# Redesigning a nanobody against a bacterial response regulator

The target is a response regulator from Bacteria, and the sequence shown may be only one domain of it.

Target: MNSINLLIVDDEKRFLSTAKRLLDKRGMDTTICSNGPDALKILEECSIDVVLLDIKMPGGIDGMELLRRIRQERPDIEVILLTGHVSVESAVEGLKLGAFDYLLKPLTISEIQAKVEEAFARKQTKKEVARREEVDEGTDRPLTAGTRSTG

Starting nanobody, with both chains numbered sequentially: QVQLQESGGGLVQAGGSLRLSCAAAGRTFSIKAMGWFRQAPGKEREFVGTMDRKTGNTYYADSVKGRFIISRDNAKNTVYLQMNSLKPEDTAVYYCAASEFGYYDEEFYDYWGQGTQVTVSS

Folding the sequences together gives this model.
């Protein structure tokens, strides 16, 4: 069974180190960083399935800008937003930009794990649909076929 | 820099109720959550419930949902745990804890009280 490759982007270093330890014990392969530029490097250099992204980060590229970059450049990656109560409007905007979902602080690591697993499942479904579309384009399928999928 | 003091523990019969209090003192402005953990004999400490300091929103472990209620008195920097419909399984040392983070897992709590014993007899 392959671990989910998770990237957590959050400026709270104590959260990052603790969350990595707890999530790795639960079977994740967790990478952490505290800013947008480092996150972009990791996304270029490492295989990442899901990003957990704090919307409010001081300095540099903020969480909404990082979300836009990921959705534009790596639409295969599912993004989950972390938000405090005052950032809920930004989280809703993030959903419109293609984030998988958001999580409202405060929460537990079990809640984070569950949402990451949901996002990964959607990623795998999108990958399966894309594979089927490639097969369909490579073969002339009769329009009378009973399904849109190619087995 | 934050001190927590629990009170209100004791012996109670199954089906009864008990209210715990936790008073916070010191530099409490940095605290984002205050809540309760418990440790039964021979078991690891487990989460009971917590309250977000700013919003008053609460979150509970499944084993106590509907029976335990966290409330607060901001003027006294105090949170309460009202425990209703108590069961022998609720017997434990109850700890008040405070966190500077917006997360509820035990590892995110920096400040702890001494604990108060709650014993539920059948």

Every structure here is computed, and every change in binding is a structure prediction model's judgment of the variant's interface; nothing was measured.

1. The first round made the substitution Y59->G in CDR2 of the starting nanobody, the first reference. Applied to that reference, it was predicted to be binding-neutral. The change strips away a large aromatic side chain and leaves none. The model could not place the binder reliably on the target with either residue, so no contact explains the result. The reference stayed as it was.

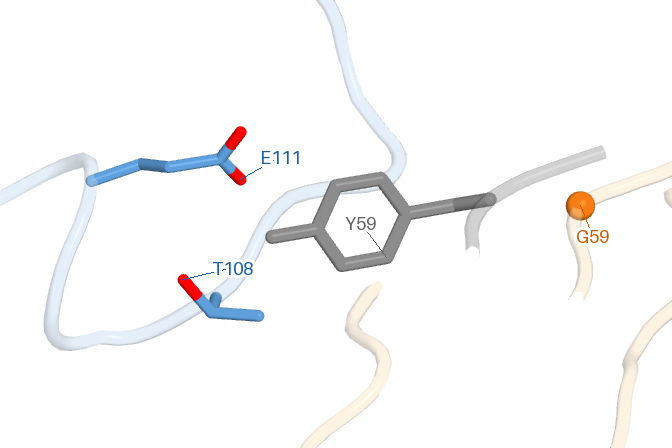
Close-up of Y59->G, with the old side chain in gray, the new residue in orange and target residues T108 and E111 in blue. These views use one predicted model apiece and draw its polar contacts as dashes; the text follows the consensus of the predictions, so the two can differ.

2. The next substitution was N57->Y, also in CDR2. If it is applied to the binder, predicted binding will stay flat. A small polar amide gave way to a bulky aromatic ring, but neither version had a dependable placement, and what residue 57 touches, if anything, remained unknown. The reference was unchanged.

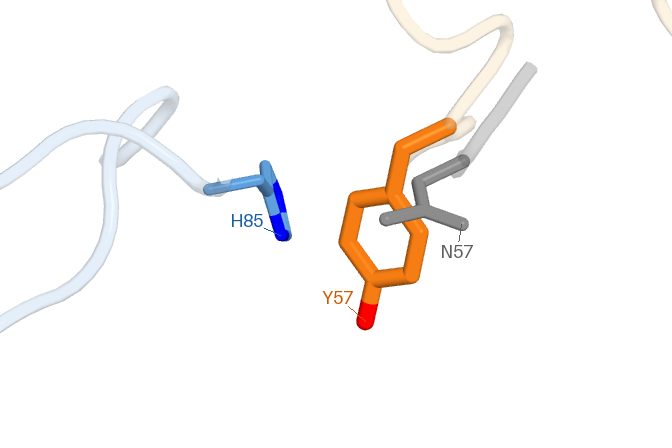
Close-up of N57->Y, with target residue H85 drawn.

3. Round 3 returned to position 59 with Y59->F. Probably, by the model's estimate, this leaves the binder holding the target just as tightly. Phenylalanine keeps the ring and loses only the hydroxyl, a milder change than the glycine of round 1, and it ranked about the same too. Without a trustworthy pose, neither result shows what the tyrosine does. The reference was kept.

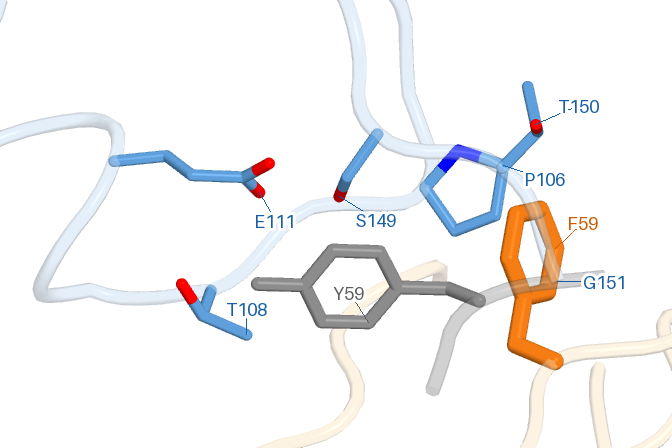
Close-up of Y59->F, with P106, T108, E111 and nearby target residues drawn.

4. In CDR1, the substitution was A33->S. Under it, the interface with the target was predicted to become neither stronger nor weaker. Serine is nearly as small as alanine and adds a hydroxyl. Again the model offered no firm position for the binder before or after, so the contacts give no reason, and the reference carried on.

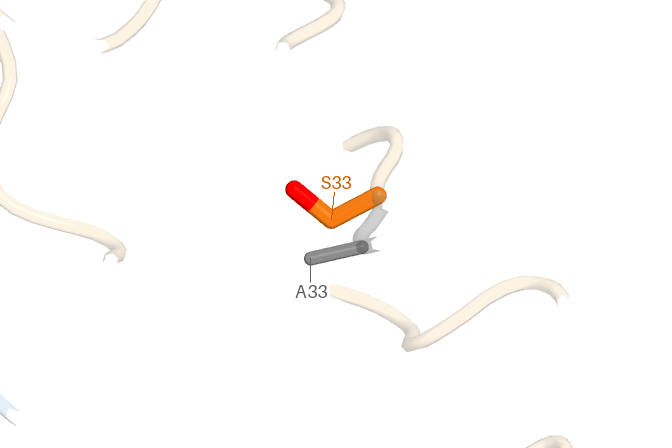
Close-up of A33->S, with no target residue near enough to be drawn.

5. Round 5 moved to CDR3 with Y103->P. Introduced into the binder, it gave a predicted affinity that was plainly compromised. Proline removes the aromatic ring and the hydroxyl, and it also stiffens the backbone. Either loss could matter, but with no reliable pose on either side the cause stayed open. The reference kept Y103.

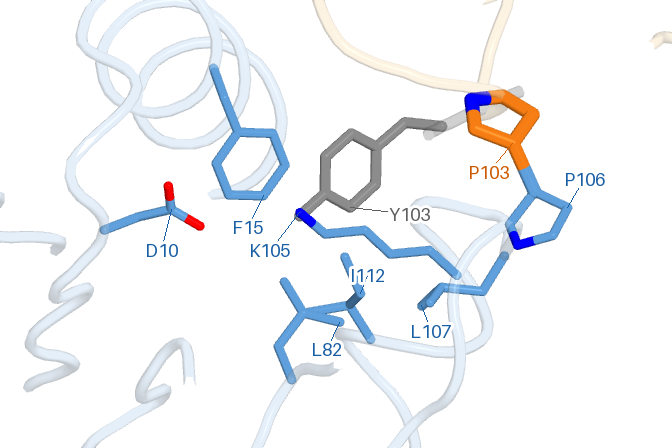
Close-up of Y103->P, with F15, K105, L107, I112 and nearby target residues drawn.

6. The same position then took Y103->K. Applied to the reference, this was predicted to disfavor binding, again by a plain margin. Lysine is long and flexible like few other residues, but it swaps an aromatic ring for a positive charge. Its contacts could not be read from an uncertain model. Two quite different replacements for Y103 had now ranked worse, and the tyrosine stayed.

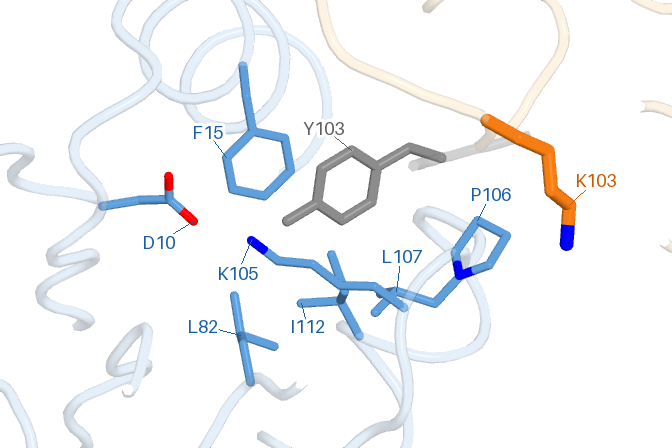
Close-up of Y103->K, with F15, K105, L107, I112 and nearby target residues drawn.

7. Further along CDR3, the substitution was F108->G. If it is made, predicted binding will go down, plainly. Glycine deletes the whole hydrophobic ring and loosens the loop. Loss of greasy surface is a reasonable suspicion, though no confident placement was available to show where F108 sat. The reference kept the phenylalanine.

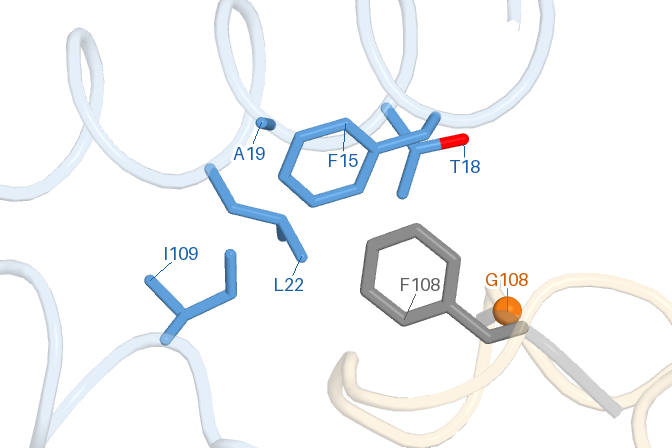
Close-up of F108->G, with target residues F15, T18, A19, L22 and I109 drawn.

8. Round 8 tried G102->K, also in CDR3. Probably, on the model's reckoning, it leaves the binder gripping the target just as tightly. The smallest residue became a long, positively charged one with no clear effect on rank. The pose was still unsettled with both residues, so the tolerance has no structural explanation. The reference did not change.

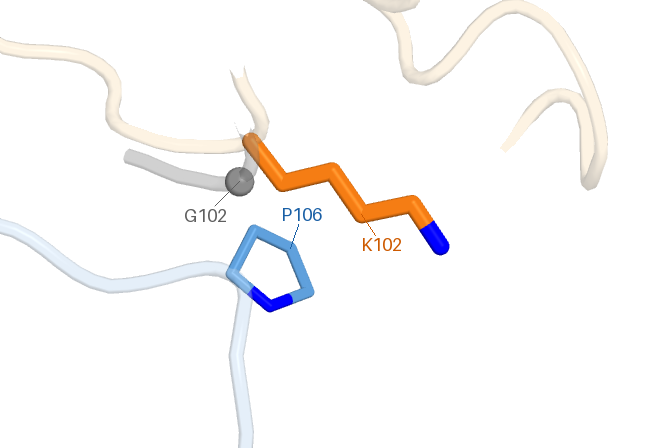
Close-up of G102->K, with target residue P106 drawn.

9. The substitution was Y104->M, in the middle of CDR3. Under it, the interface was predicted to become far stronger. The binder now had a confident position: M104 packed against the target's P106, L107 and T108, and its backbone hydrogen-bonded with that of L107. A flexible, hydrophobic side chain plausibly suits this stretch, although Y104 had no reliable pose for comparison. Y104->M was carried forward into the new reference.

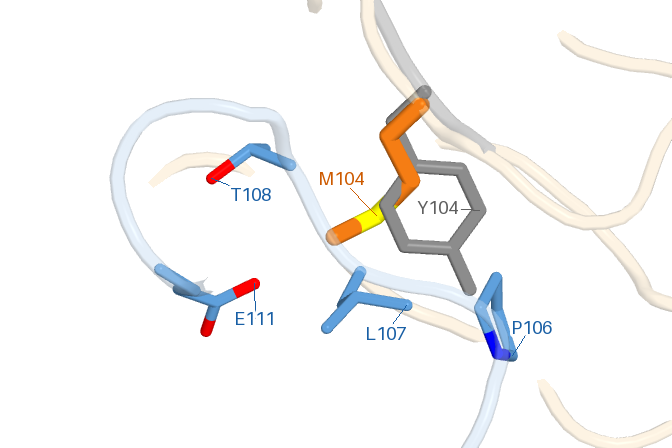
Close-up of Y104->M, with target residues P106, L107, T108 and E111 drawn.

10. With contacts now visible, the next substitution was D105->M. Introduced into the binder, it gave a predicted affinity that was severely compromised. In the reference, D105 lay against the target's T108 and I109, and its side chain hydrogen-bonded to the backbone of I109. Methionine has no acidic group to replace that bond, which probably contributed to the loss, and the confident pose disappeared. D105 was retained.

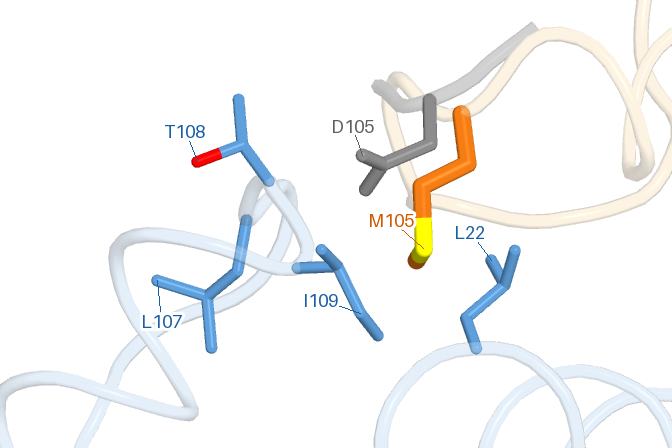
Close-up of D105->M, with target residues L22, L107, T108 and I109 drawn.

11. Round 11 put a small polar residue in the same place, D105->S. Applied to the reference, it was predicted to disfavor binding by a large margin. Serine can still hydrogen-bond, but it is shorter than aspartate and uncharged. The likely inference is that polarity alone does not replace the acid beside T108 and I109. The model lost its placement here as well, and the reference stood.

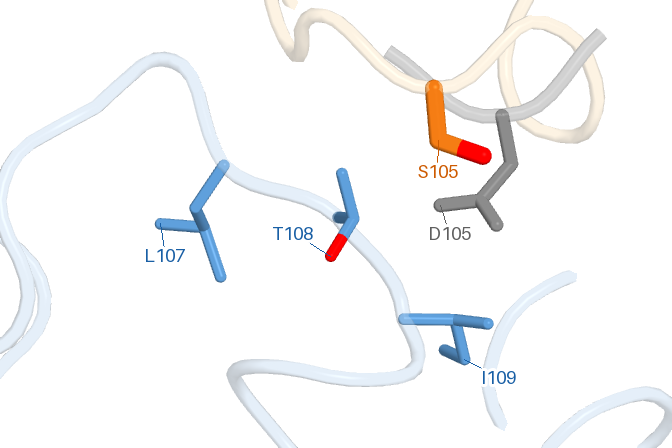
Close-up of D105->S, with target residues L107, T108 and I109 drawn.

12. Position 103 came up again, this time as Y103->D. If it is applied, predicted binding will go down sharply. The reference showed Y103 packed on the target's F15, K105, L107 and I112, a largely hydrophobic surface. Aspartate is small and charged, so it probably cannot cover that surface as an aromatic ring does, even with K105 nearby. No dependable pose survived, and Y103 stayed.

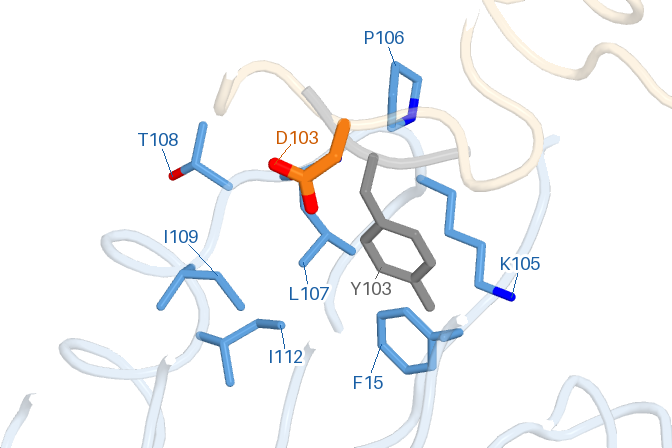
Close-up of Y103->D, with F15, K105, L107, I112 and nearby target residues drawn.

13. The substitution G102->S followed. Probably, as modelled, it leaves the binder holding the target more tightly, by a plain margin. G102 had only grazed the target's K105, P106 and L107, whereas S102 packed properly on K105 and P106. Even a small side chain adds contact surface where glycine has none, which may account for the gain. S102 joined M104 in the reference.

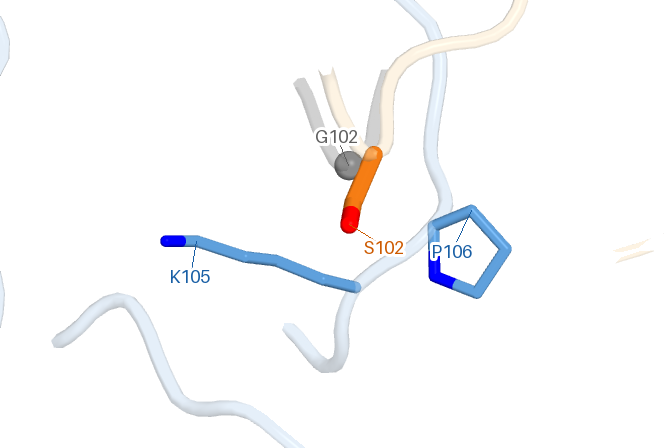
Close-up of G102->S, with target residues K105 and P106 drawn.

14. Round 14 tested D105->Y. Under it, the interface was predicted to become much weaker. The reference still had D105 against T108 and I109 of the target, hydrogen-bonded through its side chain to the backbone of I109. Tyrosine is polar at its tip but far larger and not acidic. Like methionine and serine, it lacks the carboxylate, the simplest inference for all three losses. Its own pose was unreliable, and D105 remained.

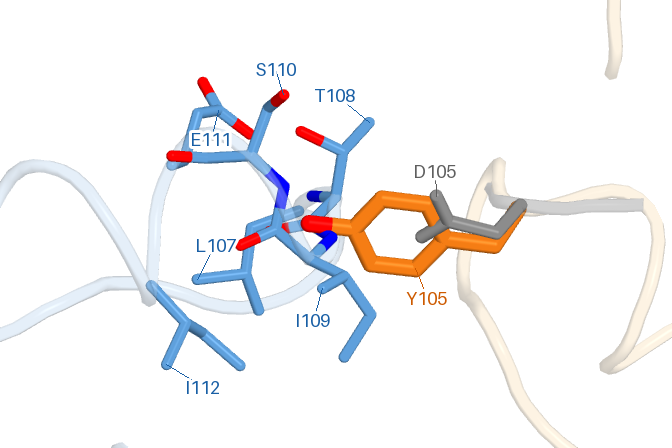
Close-up of D105->Y, with the variant laid onto the earlier design's pose and T108, I109 and nearby target residues drawn.

15. Near the start of CDR3, the substitution was F101->L. Introduced into the binder, it gave a predicted affinity that was greatly improved. Both residues packed on the target's E12, R14 and F15, so local contacts do not explain the gain. Elsewhere, binder K32 formed a salt bridge with E12, Y103 reached L82, and the backbone of E107 hydrogen-bonded to R14, while E100 lost its salt bridge with R14. These shifts may have helped. L101 entered the reference.

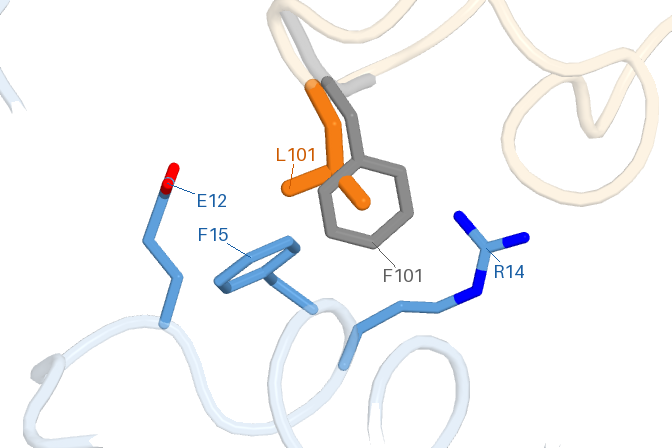
Close-up of F101->L, with target residues E12, R14 and F15 drawn.

16. The substitution was Y109->L, late in CDR3. Applied to the reference, it was predicted to disfavor binding strongly. Y109 had only brushed the target's R14, and L109 made no steady contact, so the direct change was small. The wider interface shifted more: K32 lost its salt bridge with E12, and M104 lost its packing on P106 and L107. New contacts from D52 to P106 and between the backbones of S102 and L107 evidently did not compensate. Y109 was kept.

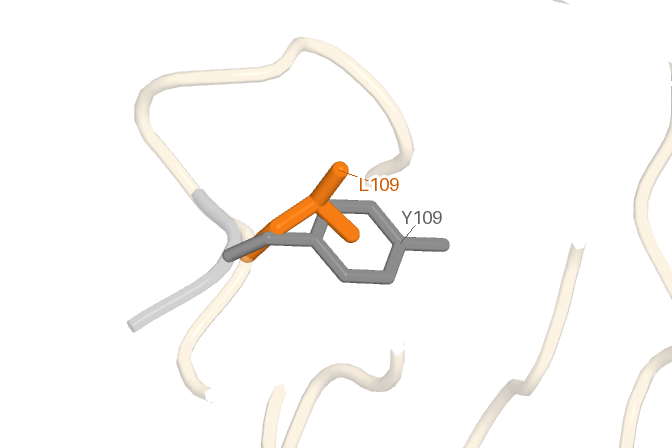
Close-up of Y109->L, with no target residue near enough to be drawn.

17. Round 17 returned to CDR1 with A33->L. If it is applied, predicted binding will go up, plainly. A33 had no steady contact with the target, while L33 packed on P106, and its larger hydrophobic side chain probably contributed. T55 also gained packing on H85, and the backbones of S102 and L107 hydrogen-bonded. In exchange, K32 lost its salt bridge with E12 and Y103 its contact with L82. L33 was carried forward.

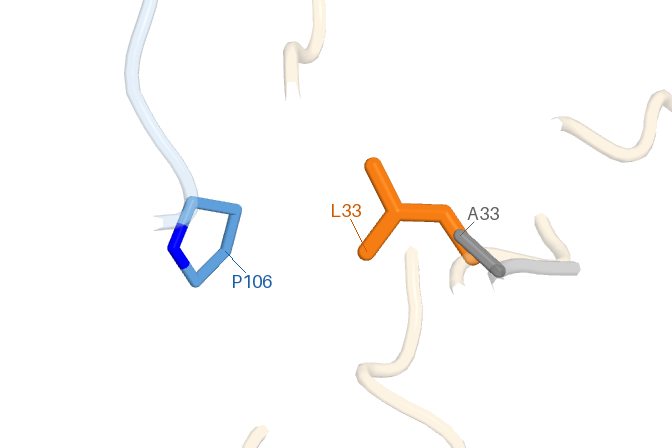
Close-up of A33->L, with target residue P106 drawn.

The overall best design is therefore the starting nanobody with A33->L, F101->L, G102->S and Y104->M, predicted to bind far better than the start.

Final nanobody: QVQLQESGGGLVQAGGSLRLSCAAAGRTFSIKLMGWFRQAPGKEREFVGTMDRKTGNTYYADSVKGRFIISRDNAKNTVYLQMNSLKPEDTAVYYCAASELSYMDEEFYDYWGQGTQVTVSS

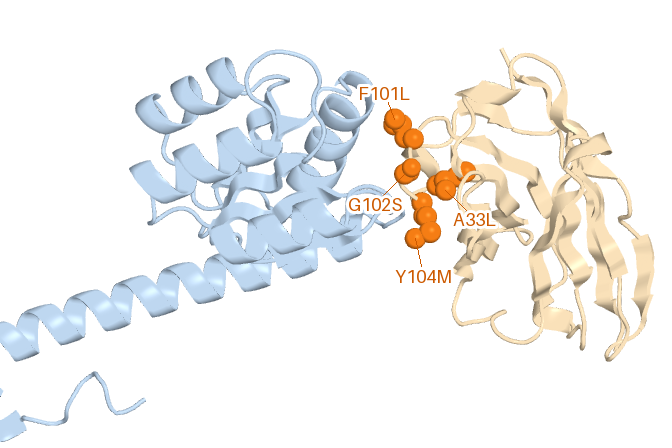
The whole final complex, with the target in pale blue, the binder in pale orange and the side chains that differ from the start as orange spheres.

The predictions favor a binder that works mainly through CDR3, laid along the target's K105 to I109 and across F15. Position 104 favors a flexible hydrophobic residue: methionine, on P106, L107 and T108, far outranked tyrosine. Position 105 favors aspartate, since methionine, serine and tyrosine all ranked far worse. Position 103 favors tyrosine over proline, lysine or aspartate, which fits an aromatic ring resting on F15, K105 and L107.

F108 is best kept large and hydrophobic; it sits against F15, T18, L22 and I109 in the final model, and glycine ranked worse. At 101, leucine is preferred to phenylalanine for reasons the contacts leave unclear. Y109 also merits keeping, despite touching little. D110, never varied, forms a salt bridge with R14.

Around P106, small gains in surface seem to help: serine at 102 and leucine at 33. Lysine at 102 and serine at 33 were neutral, but only in the starting design, before a reliable pose existed. The same caution applies to position 59, where Y59 now packs on P106 though glycine and phenylalanine once changed nothing. What to avoid, on this evidence, is removing the acid at 105 or the aromatic rings at 103 and 108.